# Editing a minibinder against an MqsR family toxin

Our target is a type II toxin-antitoxin system MqsR family toxin from Gemmatimonadota.

Target sequence: MGLRDVRVLLVDALESGRYQHQARQAQSEKNLLATEEISAAEVVALLHRCRGSEYSTSPLHFDPATTCHVFRPVQRGERWYIKAYFLSNDAVFISVHRAEH

Starting binder: SYYYNYYYDDYYGDLREYNREFDKVPNANGGSAYLIILQLMDKKGKREVDFLFAPSEKEAKKLAKKEIKKMKKKGYTIIAKTIIKEIKYEVQ

Every structure here, and every verdict on whether an edit helps, hurts or leaves binding alone, comes from computation rather than measurement.

## 1. Y12F/R20V

We begin with Y12F/R20V, which is predicted to destabilize the complex severely. In the starting binder, loop residue Y12 rests on the target's F62, while helical R20 only grazes the target. The mutant gives up a hydroxyl and a positive charge, but it has no reliable modelled placement, so we cannot tell which matters.

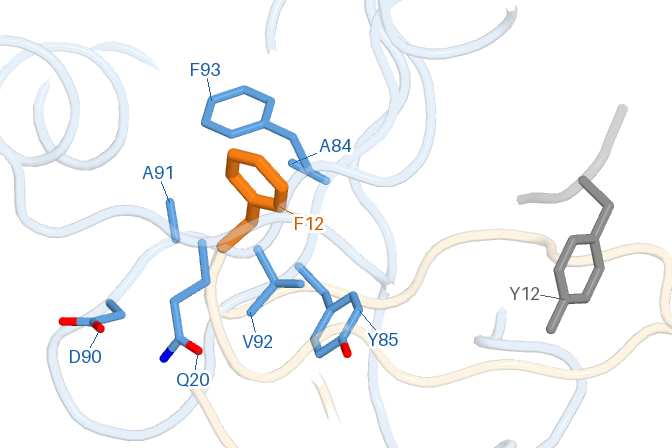
Y12F on the earlier pose, old side chain gray and new orange, with target residues including Q20, Y85 and V92 in blue. The close-ups each come from a single predicted structure, whose polar contacts are dashed; the text goes by what most predictions agree on, which may be fewer bonds.

## 2. D14S/K46V/F51S

D14S/K46V/F51S brings a large predicted loss. The binder's D14 and K46 originally hydrogen-bond to target Q27 and A34, and its strand residue F51 lies against target Q22, L60 and F62. Shortening all three plausibly removes both polar and hydrophobic support, although no dependable complex emerges to confirm it.

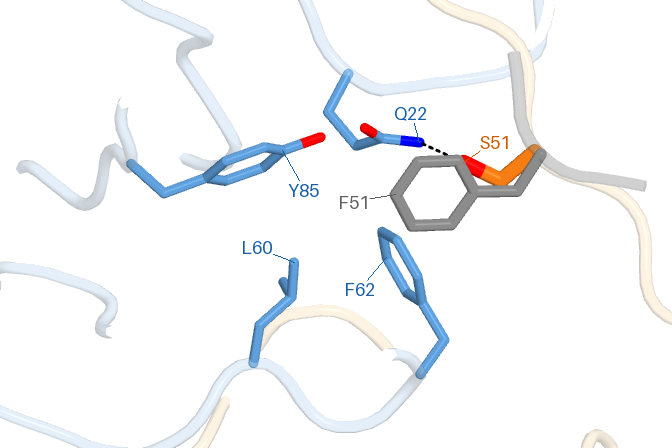
F51S beside target Q22, L60, F62 and Y85.

## 3. E48T/V49E/D50T

E48T/V49E/D50T is a much poorer predicted binder. These edits fall in the binder's second strand, where V49 pairs its backbone with target H21 and A23 and tucks its side chain against L87 and V92. A charge among those hydrophobic groups could be costly, but the mutant's position is too uncertain to check.

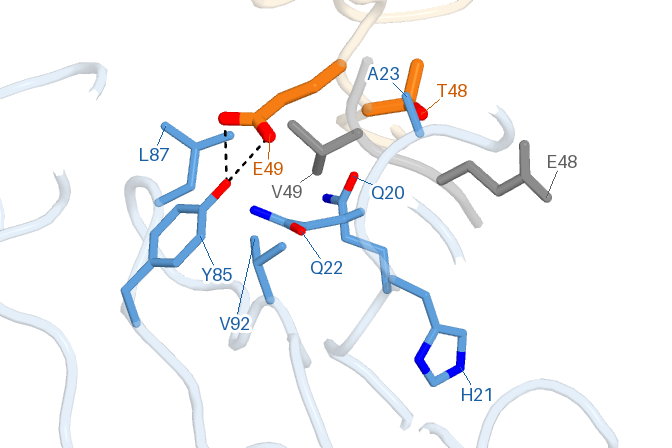
V49E/E48T with target residues including H21, A23, L87 and V92.

## 4. Y11S/V49L

Y11S/V49L is predicted to weaken binding sharply. Serine in the binder's loop keeps the tyrosine's contact with target I94 but loses Q22, F62 and R24. The binder shifts, and its L49 lacks the backbone pairing that valine makes. Either edit could be responsible.

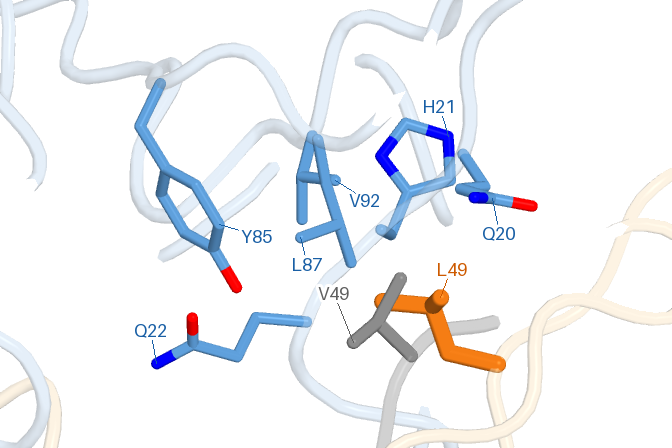
V49L among target residues including Q20, L87 and V92.

## 5. Y4V/D9A/R47N

With Y4V/D9A/R47N, we get a large predicted loss. Binder Y4 has no lasting target contact, but D9 hydrogen-bonds to target Y81, and R47 forms a salt bridge with target D90. Losing those polar links is a reasonable suspicion, though we have no trustworthy structure of the mutant complex.

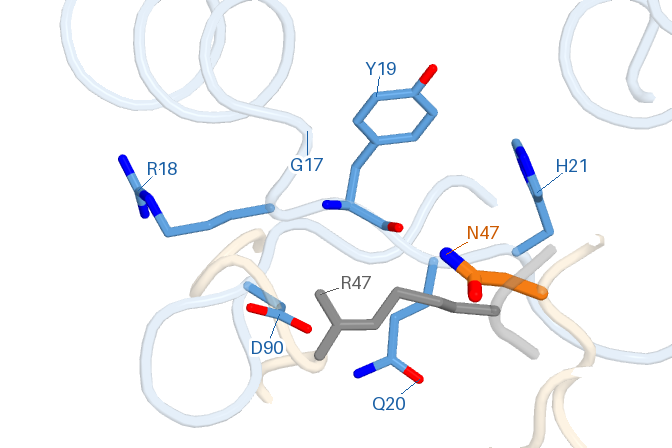
R47N on the earlier pose, near target Q20, H21 and D90.

## 6. Y11F/F22W

Y11F/F22W is predicted to destabilize the complex greatly. Binder Y11, which touches target Q22, F62 and I94, loses its hydroxyl, while helical F22, which skims target H61 and F62, gains bulk. The model cannot place this mutant with confidence, so the cause stays open and we keep the starting design.

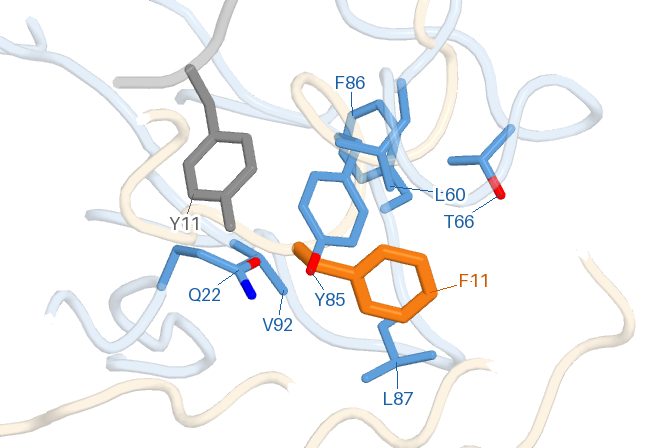
Y11F on the earlier pose, with target residues including Q22, L60 and Y85.

## 7. Y11P/L15N/E48L

Y11P/L15N/E48L is predicted to strengthen binding. On the binder's strand, leucine settles against target A23, which the glutamate only brushes. Neither P11 nor N15 holds a steady target contact, but the binder moves, and its Y12 trades target F62 for Y81. Proline may reshape the loop, and leucine may suit the small nonpolar alanine; we cannot separate their effects. All three edits go forward into the best design so far.

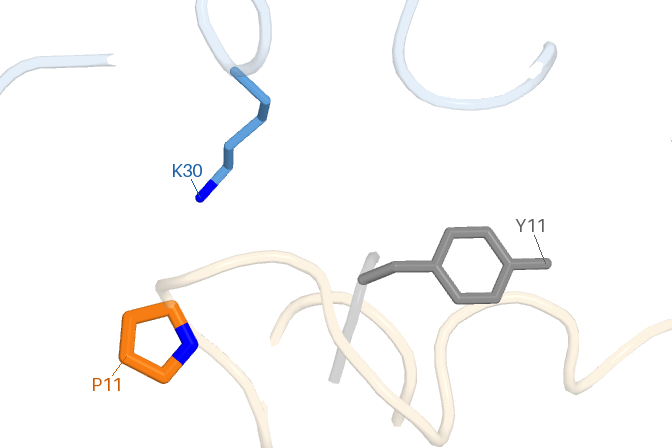
Y11P near target K30, with the old binder laid onto the new pose.

## 8. N15H/F51M

N15H/F51M leaves predicted binding essentially unchanged. Binder H15 hardly reaches target K30. Methionine at 51 keeps target L60 and F62 and exchanges Q22 for Y85, which suggests that a flexible hydrophobic chain can stand in for the ring. We do not carry these edits forward.

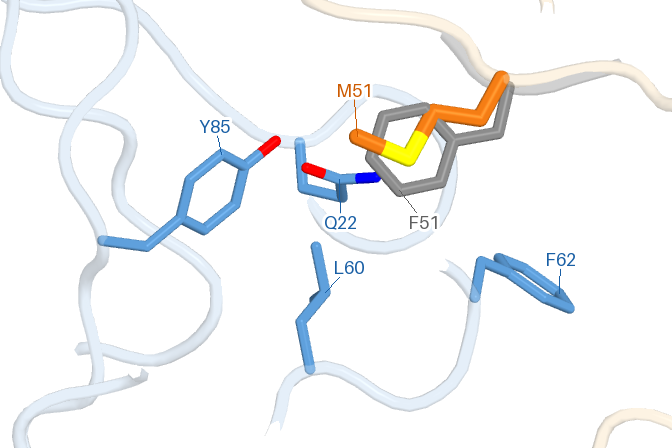
F51M beside target Q22, L60, F62 and Y85.

## 9. K46R/F51H/Y89P

K46R/F51H/Y89P is a poorer predicted binder. Its H51 hydrogen-bonds to target Q22 but lets go of L60, and its P89 lacks the tyrosine's hydrogen bond to the backbone of target F62. Binder R46 leaves target H21 and adds a bond to the backbone of A26. The new polar contacts apparently do not repay what is lost.

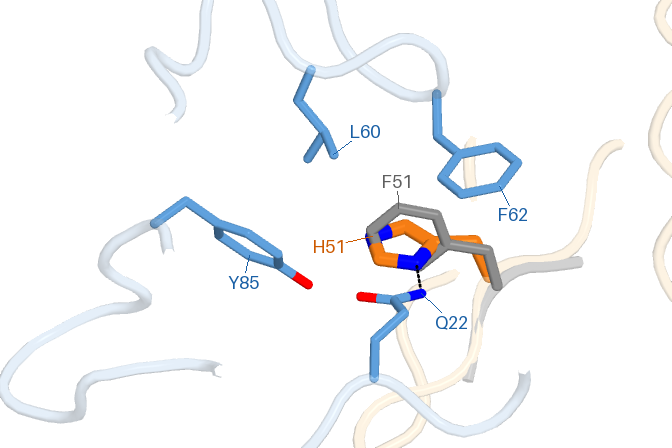
F51H with target Q22, L60, F62 and Y85.

## 10. E17G/I87T

For E17G/I87T, the predicted loss is large. The binder's second helix loses a backbone hydrogen bond to target R24, and loop position 87 comes off target D63. Binder F22 also leaves target H61 and F62. Glycine may loosen the helix, though the smaller, more polar threonine could matter as much.

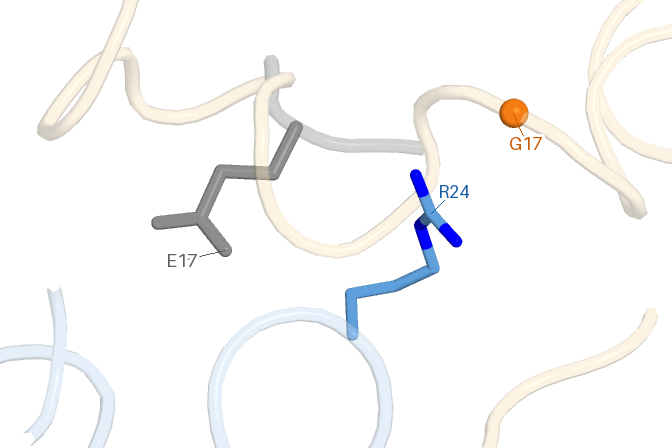
E17G near target R24, with the old binder laid onto the new pose.

## 11. E17L/F51L/F53V

E17L/F51L/F53V is predicted to weaken binding substantially. Binder V53 still reaches target F62, but L51 makes only glancing contacts and L17 loses target R24. The salt bridge from binder K85 to target D63 goes too. Perhaps being hydrophobic is not enough on this strand, and the side chains also need reach.

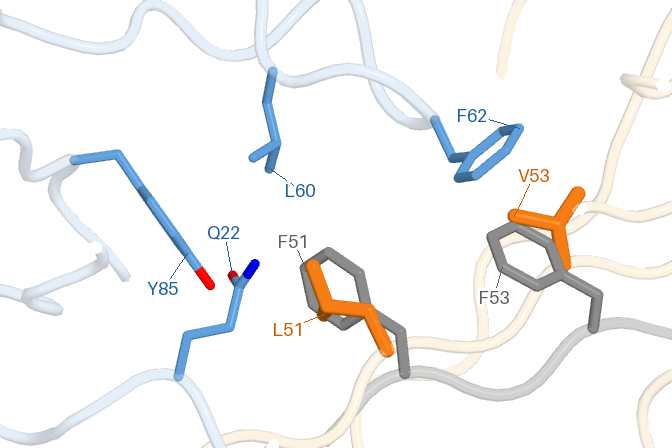
F51L/F53V facing target Q22, L60, F62 and Y85.

## 12. N15D/K46R/V91A

N15D/K46R/V91A is predicted to be about neutral. Binder positions 15 and 91 make no lasting contact before or after. R46 hydrogen-bonds to the target backbone at A26 instead of A34, so either long, positive side chain seems workable. The best design so far stands.

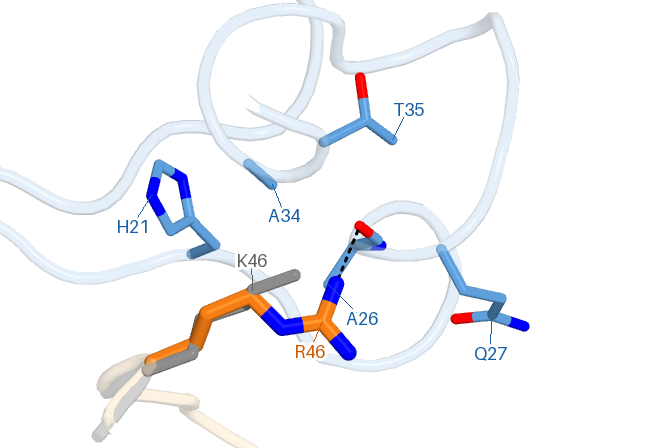
K46R near target H21, A26 and A34.

## 13. N15Y/I87T

N15Y/I87T comes out as a far poorer predicted binder. The tyrosine reaches target H61, but around target D63 the binder loses both I87's packing and K85's salt bridge, and its E86 brings a like charge close. Both mutants carrying I87T fare badly, which casts suspicion on that edit without isolating it.

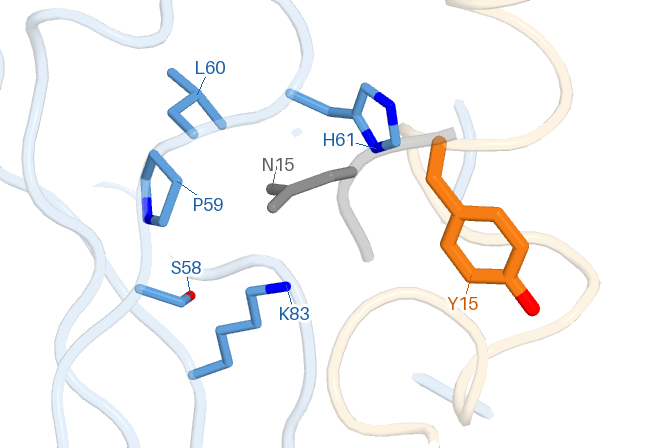
N15Y with target residues including S58, H61 and K83.

## 14. N19Y/E90K

N19Y/E90K is predicted to stabilize the complex. Where asparagine makes no steady contact, tyrosine extends from the binder's second helix to lie against target H61 and F62 and hydrogen-bond to H61. A ring with a polar tip suits that pair chemically. As the binder shifts, its D10 gains a salt bridge to target K83, although its F51 leaves target F62.

Binder K90 has no regular target partner, so tyrosine is the likelier contributor, but that is an inference. Both edits join the best design so far.

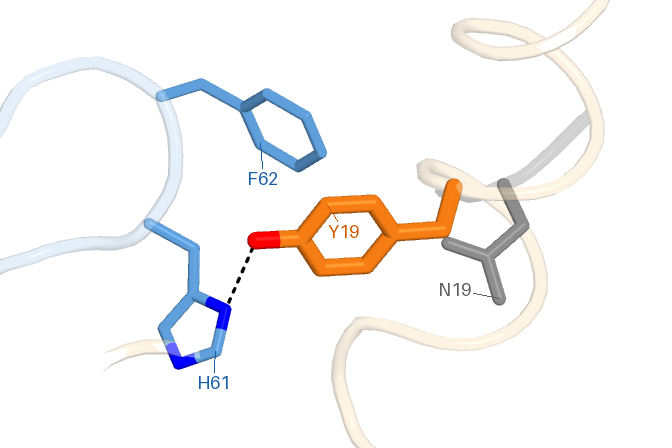
N19Y beside target H61 and F62.

## 15. D9N/E17D/Y19T

D9N/E17D/Y19T produces a large predicted loss. Binder position 9 loses its hydrogen bond to target S58, the shorter D17 loses the salt bridge to target R24, and T19 falls short of target H61 and F62. Loop and helix both give up contacts, so the blame may be shared.

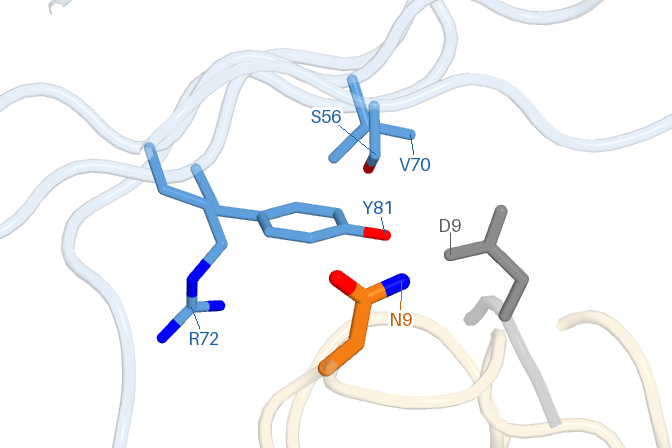
D9N with target S56, V70, R72 and Y81, the old binder laid onto the new pose.

## 16. F22Y/I83V

F22Y/I83V is predicted to weaken binding markedly. Binder Y22 still meets target F62, and I83, on the third strand, only skims target L87 to begin with, so local contacts explain little. The binder does shift, and its loop loses links to target K83, K30 and Q25, which may be the real cost.

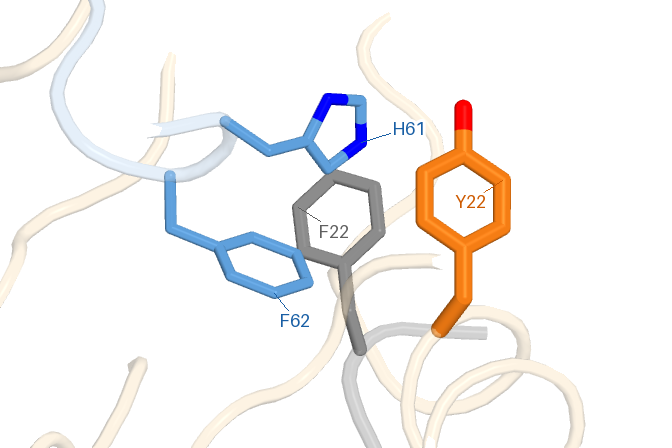
F22Y near target H61 and F62, with the old binder laid onto the new pose.

## 17. D9N/F51H

D9N/F51H is a much poorer predicted binder. Histidine again bonds to target Q22 and touches F62 while abandoning L60. Binder N9 loses target S58, and nearby P11 and Y12 lose contacts with target Y81, K30 and H97, just as in mutant 15. That repetition hints that the aspartate helps seat the loop.

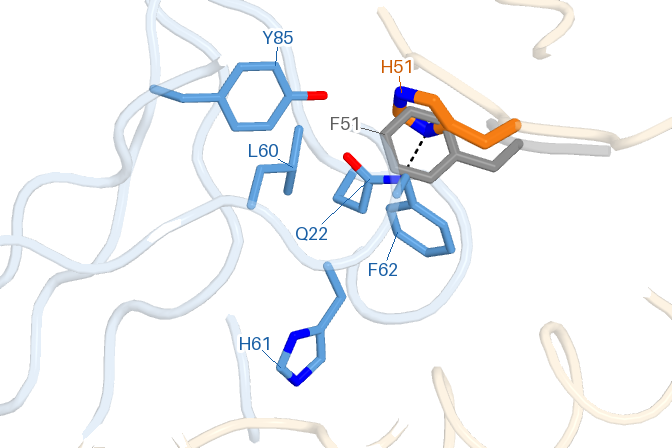
F51H among target residues including Q22, L60 and F62.

## 18. E17D/D50N/K85G

E17D/D50N/K85G is predicted to destabilize the complex considerably. This time binder D17 keeps its salt bridge to target R24. Neutral N50 cannot keep its own bridge to that arginine, and G85 has no side chain to offer target D63. Lost charge pairing is a plausible cause, and glycine may also unsettle the third strand.

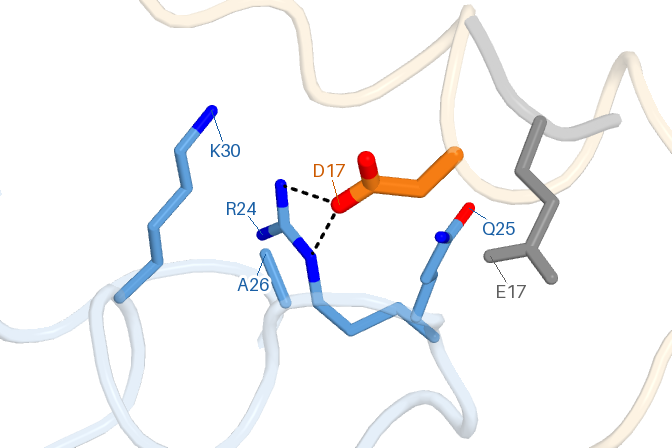
E17D beside target R24, Q25, A26 and K30.

## 19. Y19L/R47M/V49S

Y19L/R47M/V49S roughly preserves predicted binding. Binder L19 still covers target H61 and F62, suggesting that packing matters more there than the hydrogen bond. M47 and S49 retain their backbone pairing with the target, even though serine loses target Q20 and L87. We leave these edits behind.

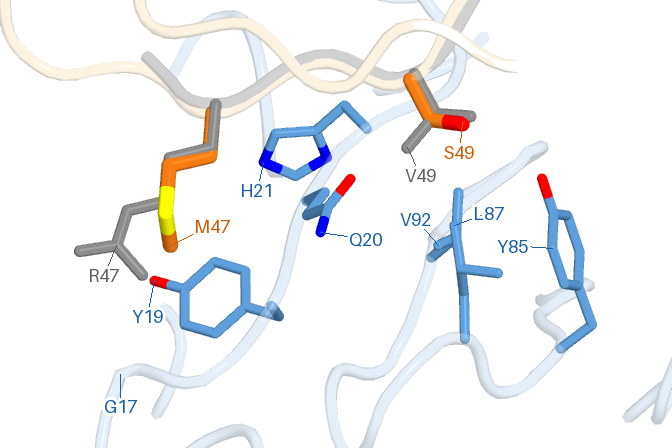
V49S/R47M with target residues including Q20, H21, L87 and V92.

## The resulting design and what this target wants

The best design overall is mutant 14, which carries Y11P/L15N/N19Y/E48L/E90K. It shows a large predicted gain over the start and has a confidently modelled interface.

Final binder: SYYYNYYYDDPYGDNREYYREFDKVPNANGGSAYLIILQLMDKKGKRLVDFLFAPSEKEAKKLAKKEIKKMKKKGYTIIAKTIIKEIKYKVQ

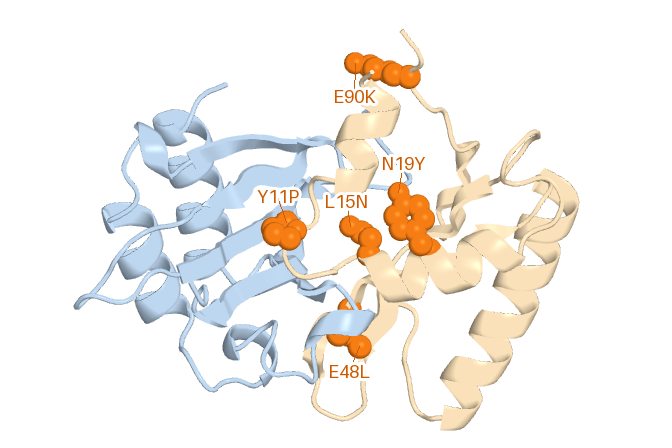
The whole final complex, with the target pale blue, the binder pale orange and side chains that differ from the start as orange spheres.

So what do the predictions favor? First, a binder strand whose backbone, at 47 and 49, pairs with target H21 and A23. Side chains there have some freedom: valine or serine at 49 keeps the pairing, whereas the mutants with leucine or glutamate fare badly.

Second, they favor generous hydrophobic cover for target L60, H61 and F62, supplied by binder Y18, Y19, F22, L35, F51, F53 and I87. Tyrosine or leucine serves at 19, and phenylalanine or methionine at 51.

Third, they favor matching polar partners around that patch: binder E17, E21 and D50 for target R24, binder D10 and D14 for target K83, binder K85 for target D63, and binder D9 for target S58.

Because every mutant combines edits, these preferences remain inferences. With that caution, the predictions argue against disturbing the strand pairing, removing the charges at binder 9, 50 or 85, and putting short or polar side chains at 51 or 87.